# Mutations in a minibinder against a DinB family protein

The target is a DinB family protein from a Chloroflexota bacterium, possibly a single domain of it.

Target sequence: MITDLEEFIKYFHGQRRRTQWVVDAVPQEKADWRPWPGEPSPAEIICRLAAGHLMYATVVAHDYWFVEDYEEATATWEHALNYFHAKTEEALDLLRPLPNSVLKEKRRKLDGNPPAAAWRFLMAMLDHEISSRSLLSTYLMLLNVRQPRMSSLTIEAVRAALKEDRTASQ

Starting binder, 67 residues in three helices: MTEEELVDKIDELLSELFHSGEYSLDDFRAVYEYLNMLVRKHPDNSDFKFQRKIAKVYVEMKEEELQ

Predicted structure:
């Protein structure tokens, strides 16, 4: 359960930094490129991402659903980048003044299911960031764009460290 | 490696757990237990404490998925 908005926003900024590295690698001339008809372009992905952040933050702050139409923002890579930054910052600005007690409050779902605690929509906001970054990273692979890769911690390394810790405790 | 470097690596691993369908519930639990160890060894590190909360949520979501 997420209980602290300031800690969430700090963690979200870390995830946003990773997304920014992928966005920075997108060639401007590929802003409208699509792998197949009907798939989103890179410009549409980053605009949809920021509109989703605003949508989830609005549910948390105001208990209602609003999806901004971002079509005009996708007209150029420059417009899409401006929208990507501005709308996510607007979403974070909705969250920053909220008391932590809001996180336990119930929020209505679009599908008519029982209401959920507001912190679950922060998890949806985070999921949207990660999923959109992963899709955009896949696009860069298809375009043969080299990305910096951060060395990751593997599950094998995690299990090894736990085994060592158990042994040291004996 | 520095604590800051480890925080970054754990953030990436948590992203992989969440995105990839290739990880088992036991893998999710291992990452949670790893963060328990890190919080015990580095009790002043608020990033590890928050990452542990995220890992706990991911374990719970994976448990719900398998029900």
């Amino acid at each position: 359960m997420i209980t602290d908005l300031e800690e969430f926003i700090k963690y979200f900024h870390g995830q946003r930094r990773r997304t920014q590295w992928v966005v920075d690698a997108v060639p401007q001339e590929k802003a409208d490129w699509r792998p197949w008809p009907g798939e989103p372009s890179p410009a549409e992905i980053i605009c949809r991402l920021a509109a989703g952040h605003l949508m989830y933050a609005t549910v948390v702050a105001h208990d209602y659903w609003f999806v901004e139409d971002y079509e005009e923002a996708t007209a150029t890579w420059e417009h899409a980048l401006n929208y990507f930054h501005a709308k996510t910052e607007e979403a974070l600005d909705l969250l920053r003044p909220l008391p932590n007690s809001v996180l336990k409050e119930k929020r209505r779902k679009l599908d008519g299911n029982p209401p959920a605690a507001a912190w679950r929509f922060l998890m949806a906001m985070l999921d949207h960031e990660i999923s959109s970054r992963s899709l955009l990273s896949t696009y860069l692979m298809l375009l043969n764009v080299r990305q910096p890769r951060m060395s990751s911690l593997t599950i094998e390394a995690v299990r090894a460290a736990l085994k060592e810790d158990r042994t040291a405790s004996q | 490696m520095t604590e800051e470097e480890l925080v970054d690596k754990i953030d990436e691993l948590l992203s992989e757990l969440f995105h990839s369908g290739e990880y088992s519930l036991d893998d999710f639990r291992a990452v949670y237990e790893y963060l328990n160890m890190l919080v015990r060894k580095h009790p002043d590190n608020s990033d590890f404490k928050f990452q542990r909360k995220i890992a706990k949520v991911y374990v719970e979501m994976k448990e719900e998925e398998l029900q």

The site is mostly helical. Binder helix 1 faces a polar stretch of the target that includes Gln15, Arg18, Asp127 and Arg133. Helix 2 lies along target Ile155 to Asp165, and helix 3 covers target Ile2, Phe8, Tyr11, Trp119 and Met123.

All structures and outcomes here are computed predictions, with no binding measured. Each step mutates the template, meaning the best design so far.

## Step 1: K41E

Binder Lys41, in helix 2, forms a salt bridge with target Asp165. Reversing its charge leaves the ranking about the same, and the template stays. Glu41 sits close to the like-charged aspartate, so the original bridge probably contributes little.

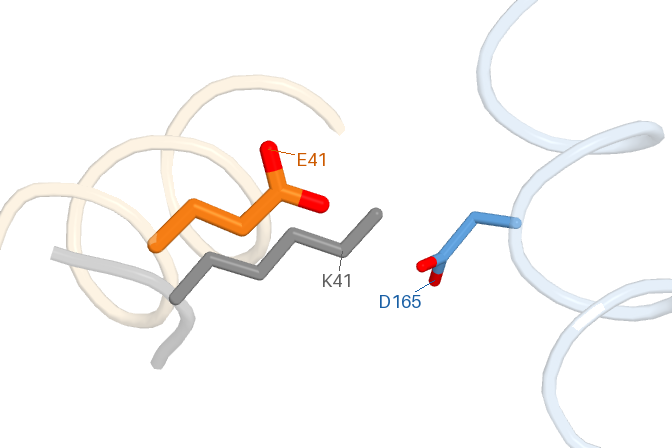
K41E beside target Asp165, with the old side chain gray, the new one orange and target residues blue. In every panel, a dashed line is a polar contact in that particular model; the discussion ignores those that don't recur across predictions.

## Step 2: D11S

In helix 1, binder Asp11 rests against target Tyr11. Serine here is predicted to improve binding, and D11S enters the template. Ser11 hydrogen-bonds to target Gln15. A small, neutral hydroxyl may fit better than a carboxylate, which is costly to shield from water.

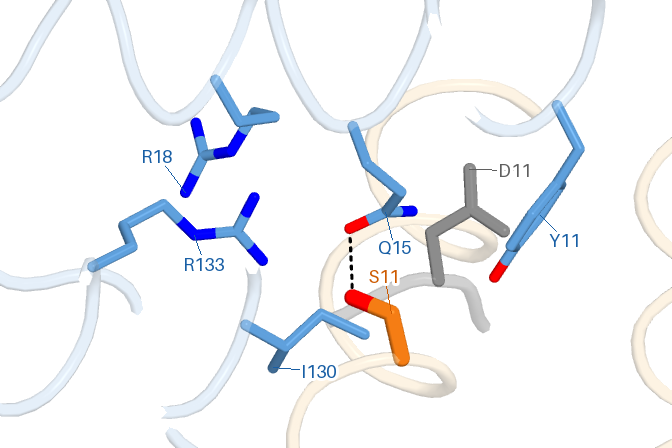
D11S among target Tyr11, Gln15, Arg18, Ile130 and Arg133.

## Step 3: H19N

Binder His19, in helix 1, hydrogen-bonds to target Asp127 and lies against it and Ser131. The asparagine variant scores level with the template and is not kept. Its amide preserves the bond to Asp127, which may be enough here.

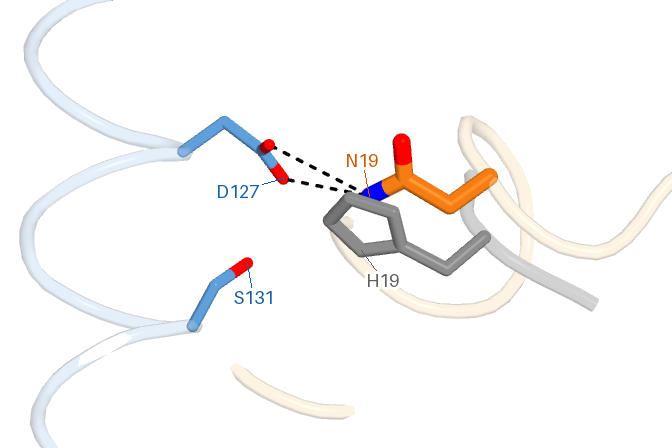
H19N with target Asp127 and Ser131.

## Step 4: V7T, Y34A and M37K

Binder Val7, in helix 1, grazes target Tyr11 and Gln15. In helix 2, Tyr34 covers target Leu153, Val158 and Ala161, while Met37 meets target Ala161, Leu162 and Asp165. The triple mutant ranks far lower and is discarded.

Thr7 only brushes target Arg18. Ala34 and Lys37 both touch target Leu162, and Lys37 pairs with target Asp165 as binder Arg40 loses that bridge. Reduced nonpolar coverage by helix 2 is a likely cause, though no mutation is tested alone.

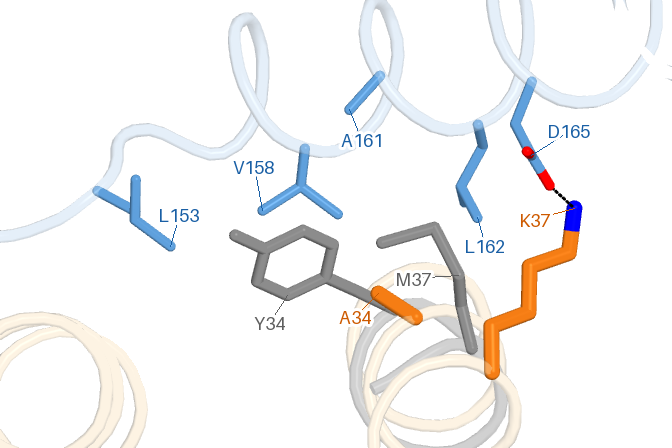
Y34A and M37K against target Leu153, Val158, Ala161, Leu162 and Asp165.

## Step 5: D8S, K41E and I54V

Binder Asp8 (helix 1) contacts target Arg18 and Met150, Lys41 pairs with target Asp165, and Ile54 (helix 3) leans on target Met123. The ranking hardly moves, so the template stands. Ser8 still meets Arg18, Glu41 faces a like charge, and Val54 scarcely reaches Met123. A new backbone hydrogen bond between binder Glu4 and target Arg18 may offset small losses.

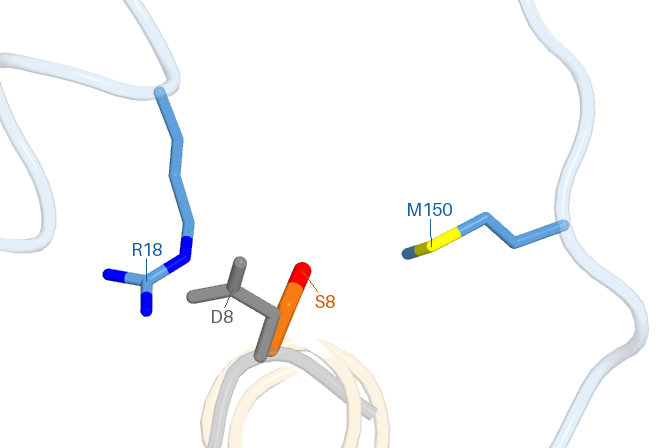
D8S near target Arg18 and Met150.

## Step 6: K9I, D47E and V57K

Binder Lys9, in helix 1, touches target Met150 and hydrogen-bonds to Ser151. In helix 3, Asp47 meets target Tyr11, and Val57 meets target Met1, Trp119 and Met123. Predicted binding is essentially unchanged, and none is carried forward.

Ile9 shifts to target Leu153, Glu47 adds a salt bridge to target Arg18, and Lys57 retains only Trp119. Binder Ser11 loses its bond to target Gln15. Gains and losses may cancel.

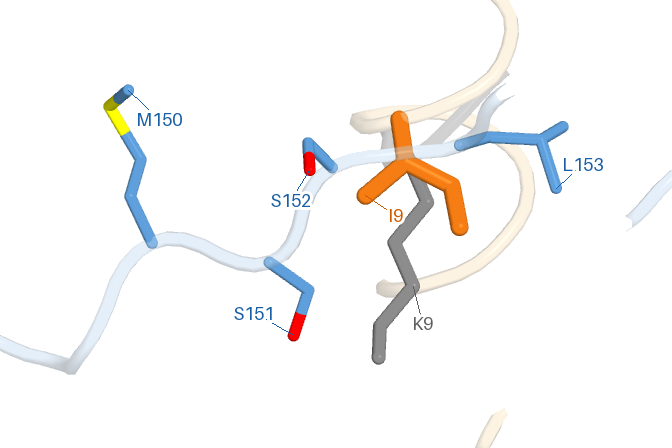
K9I beside target Met150 to Leu153.

## Step 7: K9A

Binder Lys9, with its hydrogen bonds to target Ser151, is now shortened to alanine. This scores on a par with the template and is set aside. Ala9 nestles against target Ser151 and Ser152, suggesting that this loop does not need a long, charged partner.

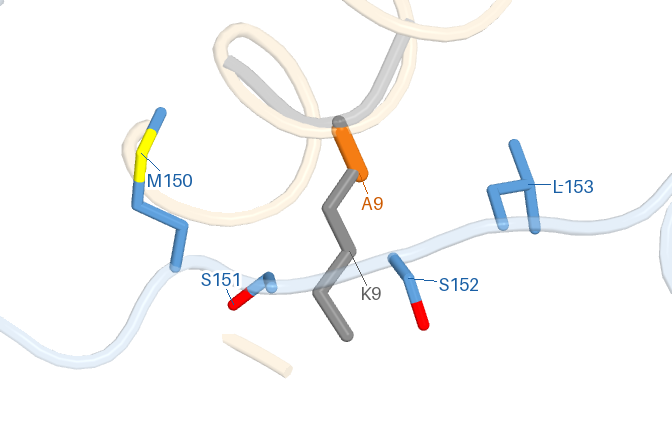
K9A beside target Met150, Ser151, Ser152 and Leu153.

## Step 8: E60N

Binder Glu60, in helix 3, makes only glancing contact with target Met1. Asparagine makes no real difference to the ranking and is not adopted. Asn60 has no lasting target contact, as fits a position at the rim.

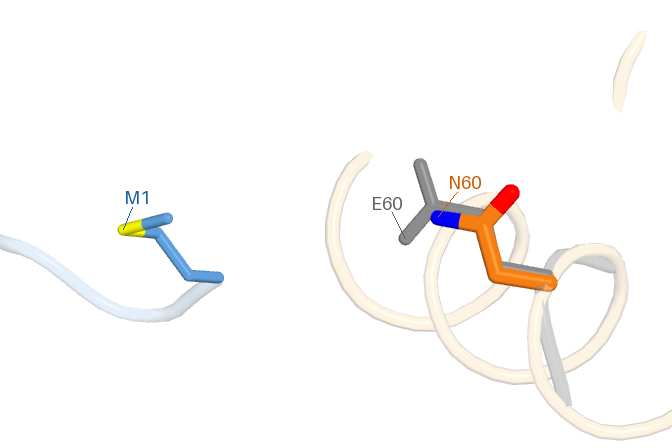
E60N near target Met1.

## Step 9: K9A, E12Q and V57I

Binder Lys9 bonds to target Ser151, Glu12 (helix 1) forms a salt bridge with target Arg18, and Val57 sits on target Met1, Trp119 and Met123. Together the mutations score above the template, and all three are kept.

Ala9 lies against target Ser151 and Ser152, Gln12 skims target Ser134, and Ile57 keeps valine's partners, perhaps filling the space better. K9A alone is neutral, which points to the other two mutations or to the combination.

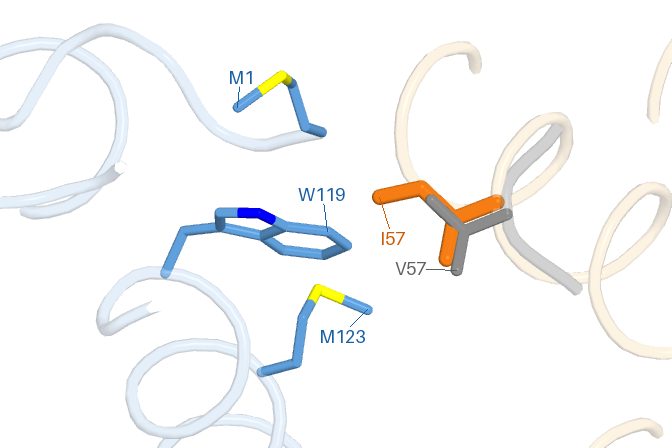
V57I against target Met1, Trp119 and Met123.

## Step 10: D8M, H19N and M61D

Binder Asp8 now pairs with target Arg18, His19 hydrogen-bonds to target Asp127 and Ser131, and Met61 (helix 3) has no stable target partner. This variant ranks higher and becomes the template.

Met8 stretches along target Arg18, Arg133 and Met150, Asn19 holds Asp127, and Asp61 gains a salt bridge with target Arg120. The broader packing or the new charge pair could explain the gain, but their effects are not separated.

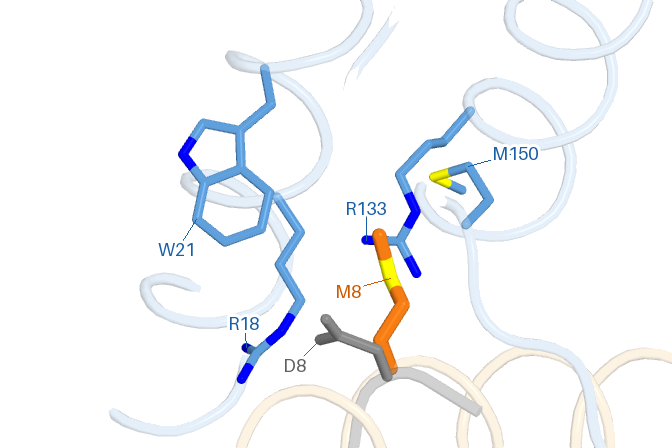
D8M among target Arg18, Trp21, Arg133 and Met150.

## Step 11: I54W

Binder Ile54 contacts target Met123. With tryptophan the design ranks much as before, and isoleucine stays. Trp54 also reaches target Tyr11, Leu126 and Ile130. There seems to be room for a large ring, but the contacts do not explain why it brings no gain.

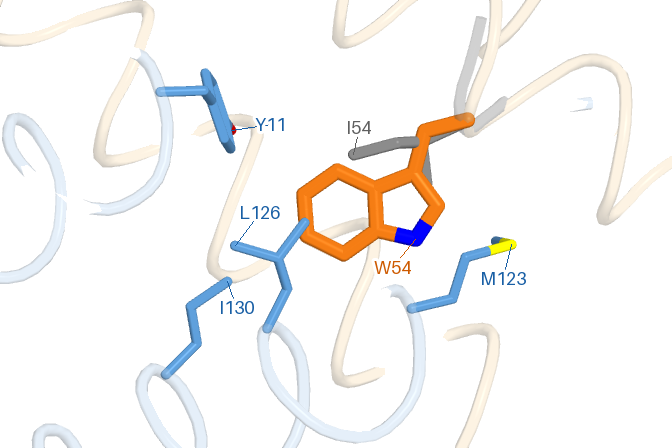
I54W with target Tyr11, Met123, Leu126 and Ile130.

## Step 12: A9S

Binder Ala9 sits against target Ser151 and Ser152. Serine is predicted neither to improve nor to impair binding, so alanine remains. The hydroxyl bonds to the backbone of Ser151, perhaps only replacing a bond to water.

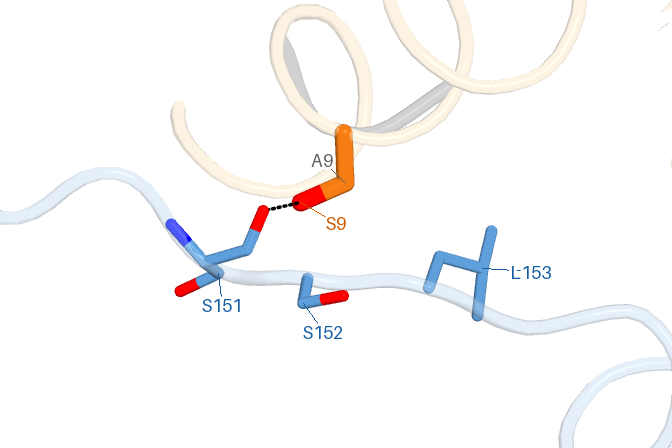
A9S beside target Ser151, Ser152 and Leu153.

## Step 13: E33R

In helix 2, binder Glu33 lies on target Leu162. The charge reversal scores about even with the template and is dropped. Arg33 keeps that contact while approaching the like charge of target Arg159. The carbon stem of either side chain can probably cover the leucine.

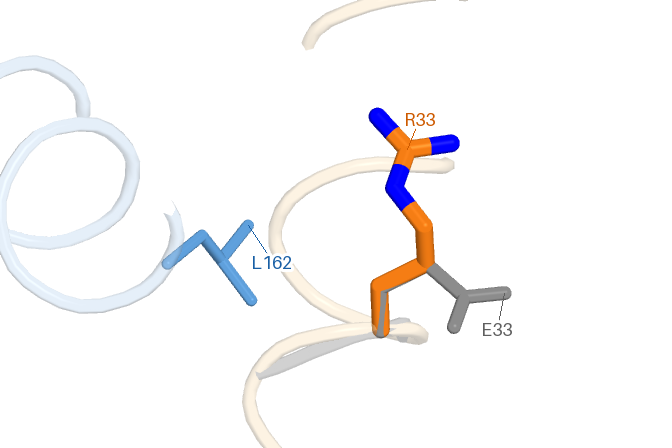
E33R next to target Leu162.

## Step 14: N19H

Binder Asn19 hydrogen-bonds to target Asp127. Restoring histidine has no clear effect on rank, and the template keeps asparagine. His19 bonds to both target Asp127 and Ser131. Together with step 3, this suggests that H19N contributes little to step 10.

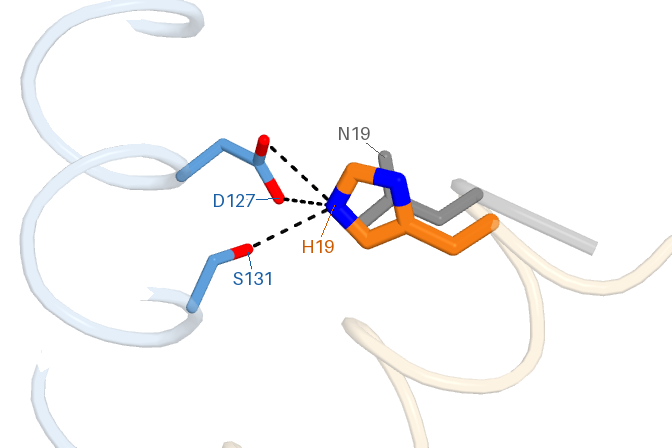
N19H with target Asp127 and Ser131.

## Step 15: E4D

Early in helix 1, binder Glu4 forms salt bridges with target Arg17 and Arg18 and touches Trp21. The shorter acid ranks alongside the template and is not retained. Asp4 engages only Arg18, through a salt bridge and a backbone hydrogen bond. Binder Met8 picks up target Trp21, which may compensate.

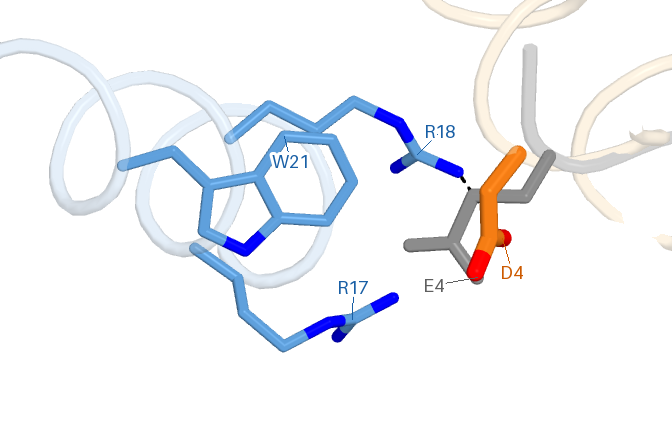
E4D near target Arg17, Arg18 and Trp21.

## Step 16: F50E

Binder Phe50, in helix 3, sits among target Ile2, Glu7, Phe8 and Tyr11. Glutamate is predicted to impair binding severely and is rejected. Glu50 touches only Tyr11, and hydrogen bonds from binder Ser11 to target Arg133 and binder Ser46 to target Lys10 disappear. The likely cost is replacing an aromatic ring with a charge in a largely nonpolar patch beside an acid.

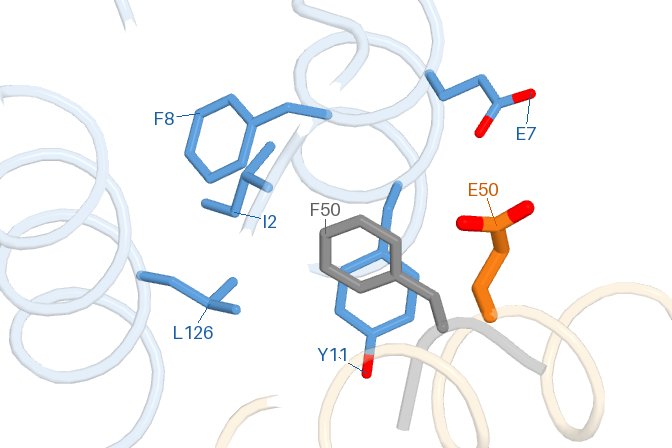
F50E among target Ile2, Glu7, Phe8, Tyr11 and Leu126.

## Step 17: I10V, Q12E and D26P

In helix 1, binder Ile10 grazes target Leu153, and Gln12 now hydrogen-bonds to target Arg133 and Ser134. Binder Asp26, in helix 2, has a backbone hydrogen bond with target Arg159. The variant scores much like the template, which is left as it is.

The new residues make only faint contact: Val10 with target Leu153, Glu12 with target Ile130 and Arg133, and Pro26 with target Arg159. The lost bonds may be minor, or offset by a new bridge from binder Asp47 to target Arg18.

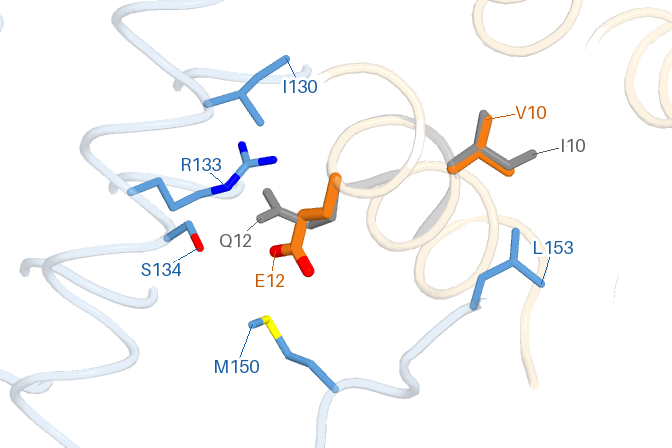
Q12E and I10V with target Ile130, Arg133, Ser134, Met150 and Leu153.

## Step 18: R40K

Binder Arg40, in helix 2, pairs with target Asp165. Lysine leaves the rank practically unchanged and is not taken up. Lys40 makes no persistent target contact, again suggesting that bridges to Asp165 count for little individually.

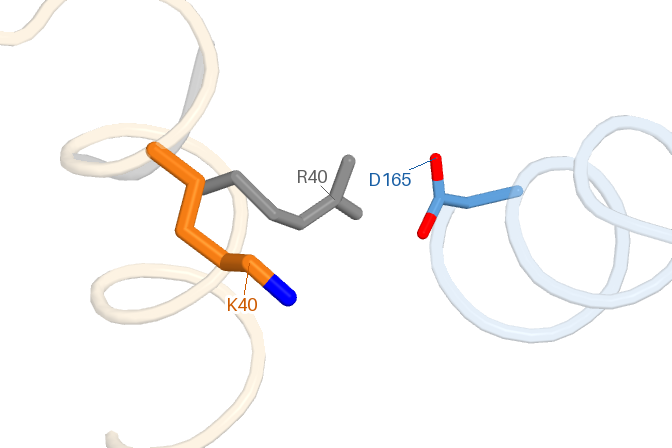
R40K near target Asp165.

## The design with D8M, K9A, D11S, E12Q, H19N, V57I and M61D

The best design is the template from step 10, which also carries the mutations of steps 2 and 9. It ranks far higher than the start, and its interface is predicted with confidence.

Final sequence: MTEEELVMAISQLLSELFNSGEYSLDDFRAVYEYLNMLVRKHPDNSDFKFQRKIAKIYVEDKEEELQ

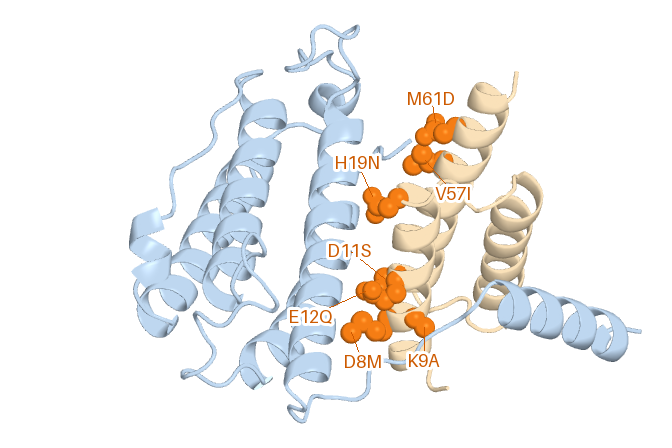
The final complex, with the target pale blue, the binder pale orange and side chains that differ from the start as orange spheres.

## What the predictions favor

The predictions most clearly favor keeping a large nonpolar side chain at binder position 50, where phenylalanine covers target Ile2, Phe8 and Tyr11. They also appear to favor bulky Tyr34 and Met37 along target Leu153 to Asp165, although that evidence comes from a combined change. At binder position 11, facing target Gln15, neutral serine is preferred to aspartate.

Binder Met8 along target Arg18 and Met150, Ile57 on target Trp119 and Met123, and Asp61 opposite target Arg120 belong to favored combinations, without individual proof. Binder positions 4, 9, 19, 33, 40, 41, 54 and 60 tolerate the substitutions tried, and extra contacts there bring no predicted gain on their own. The changes to avoid are an acid at position 50 and stripping nonpolar bulk from the face of helix 2.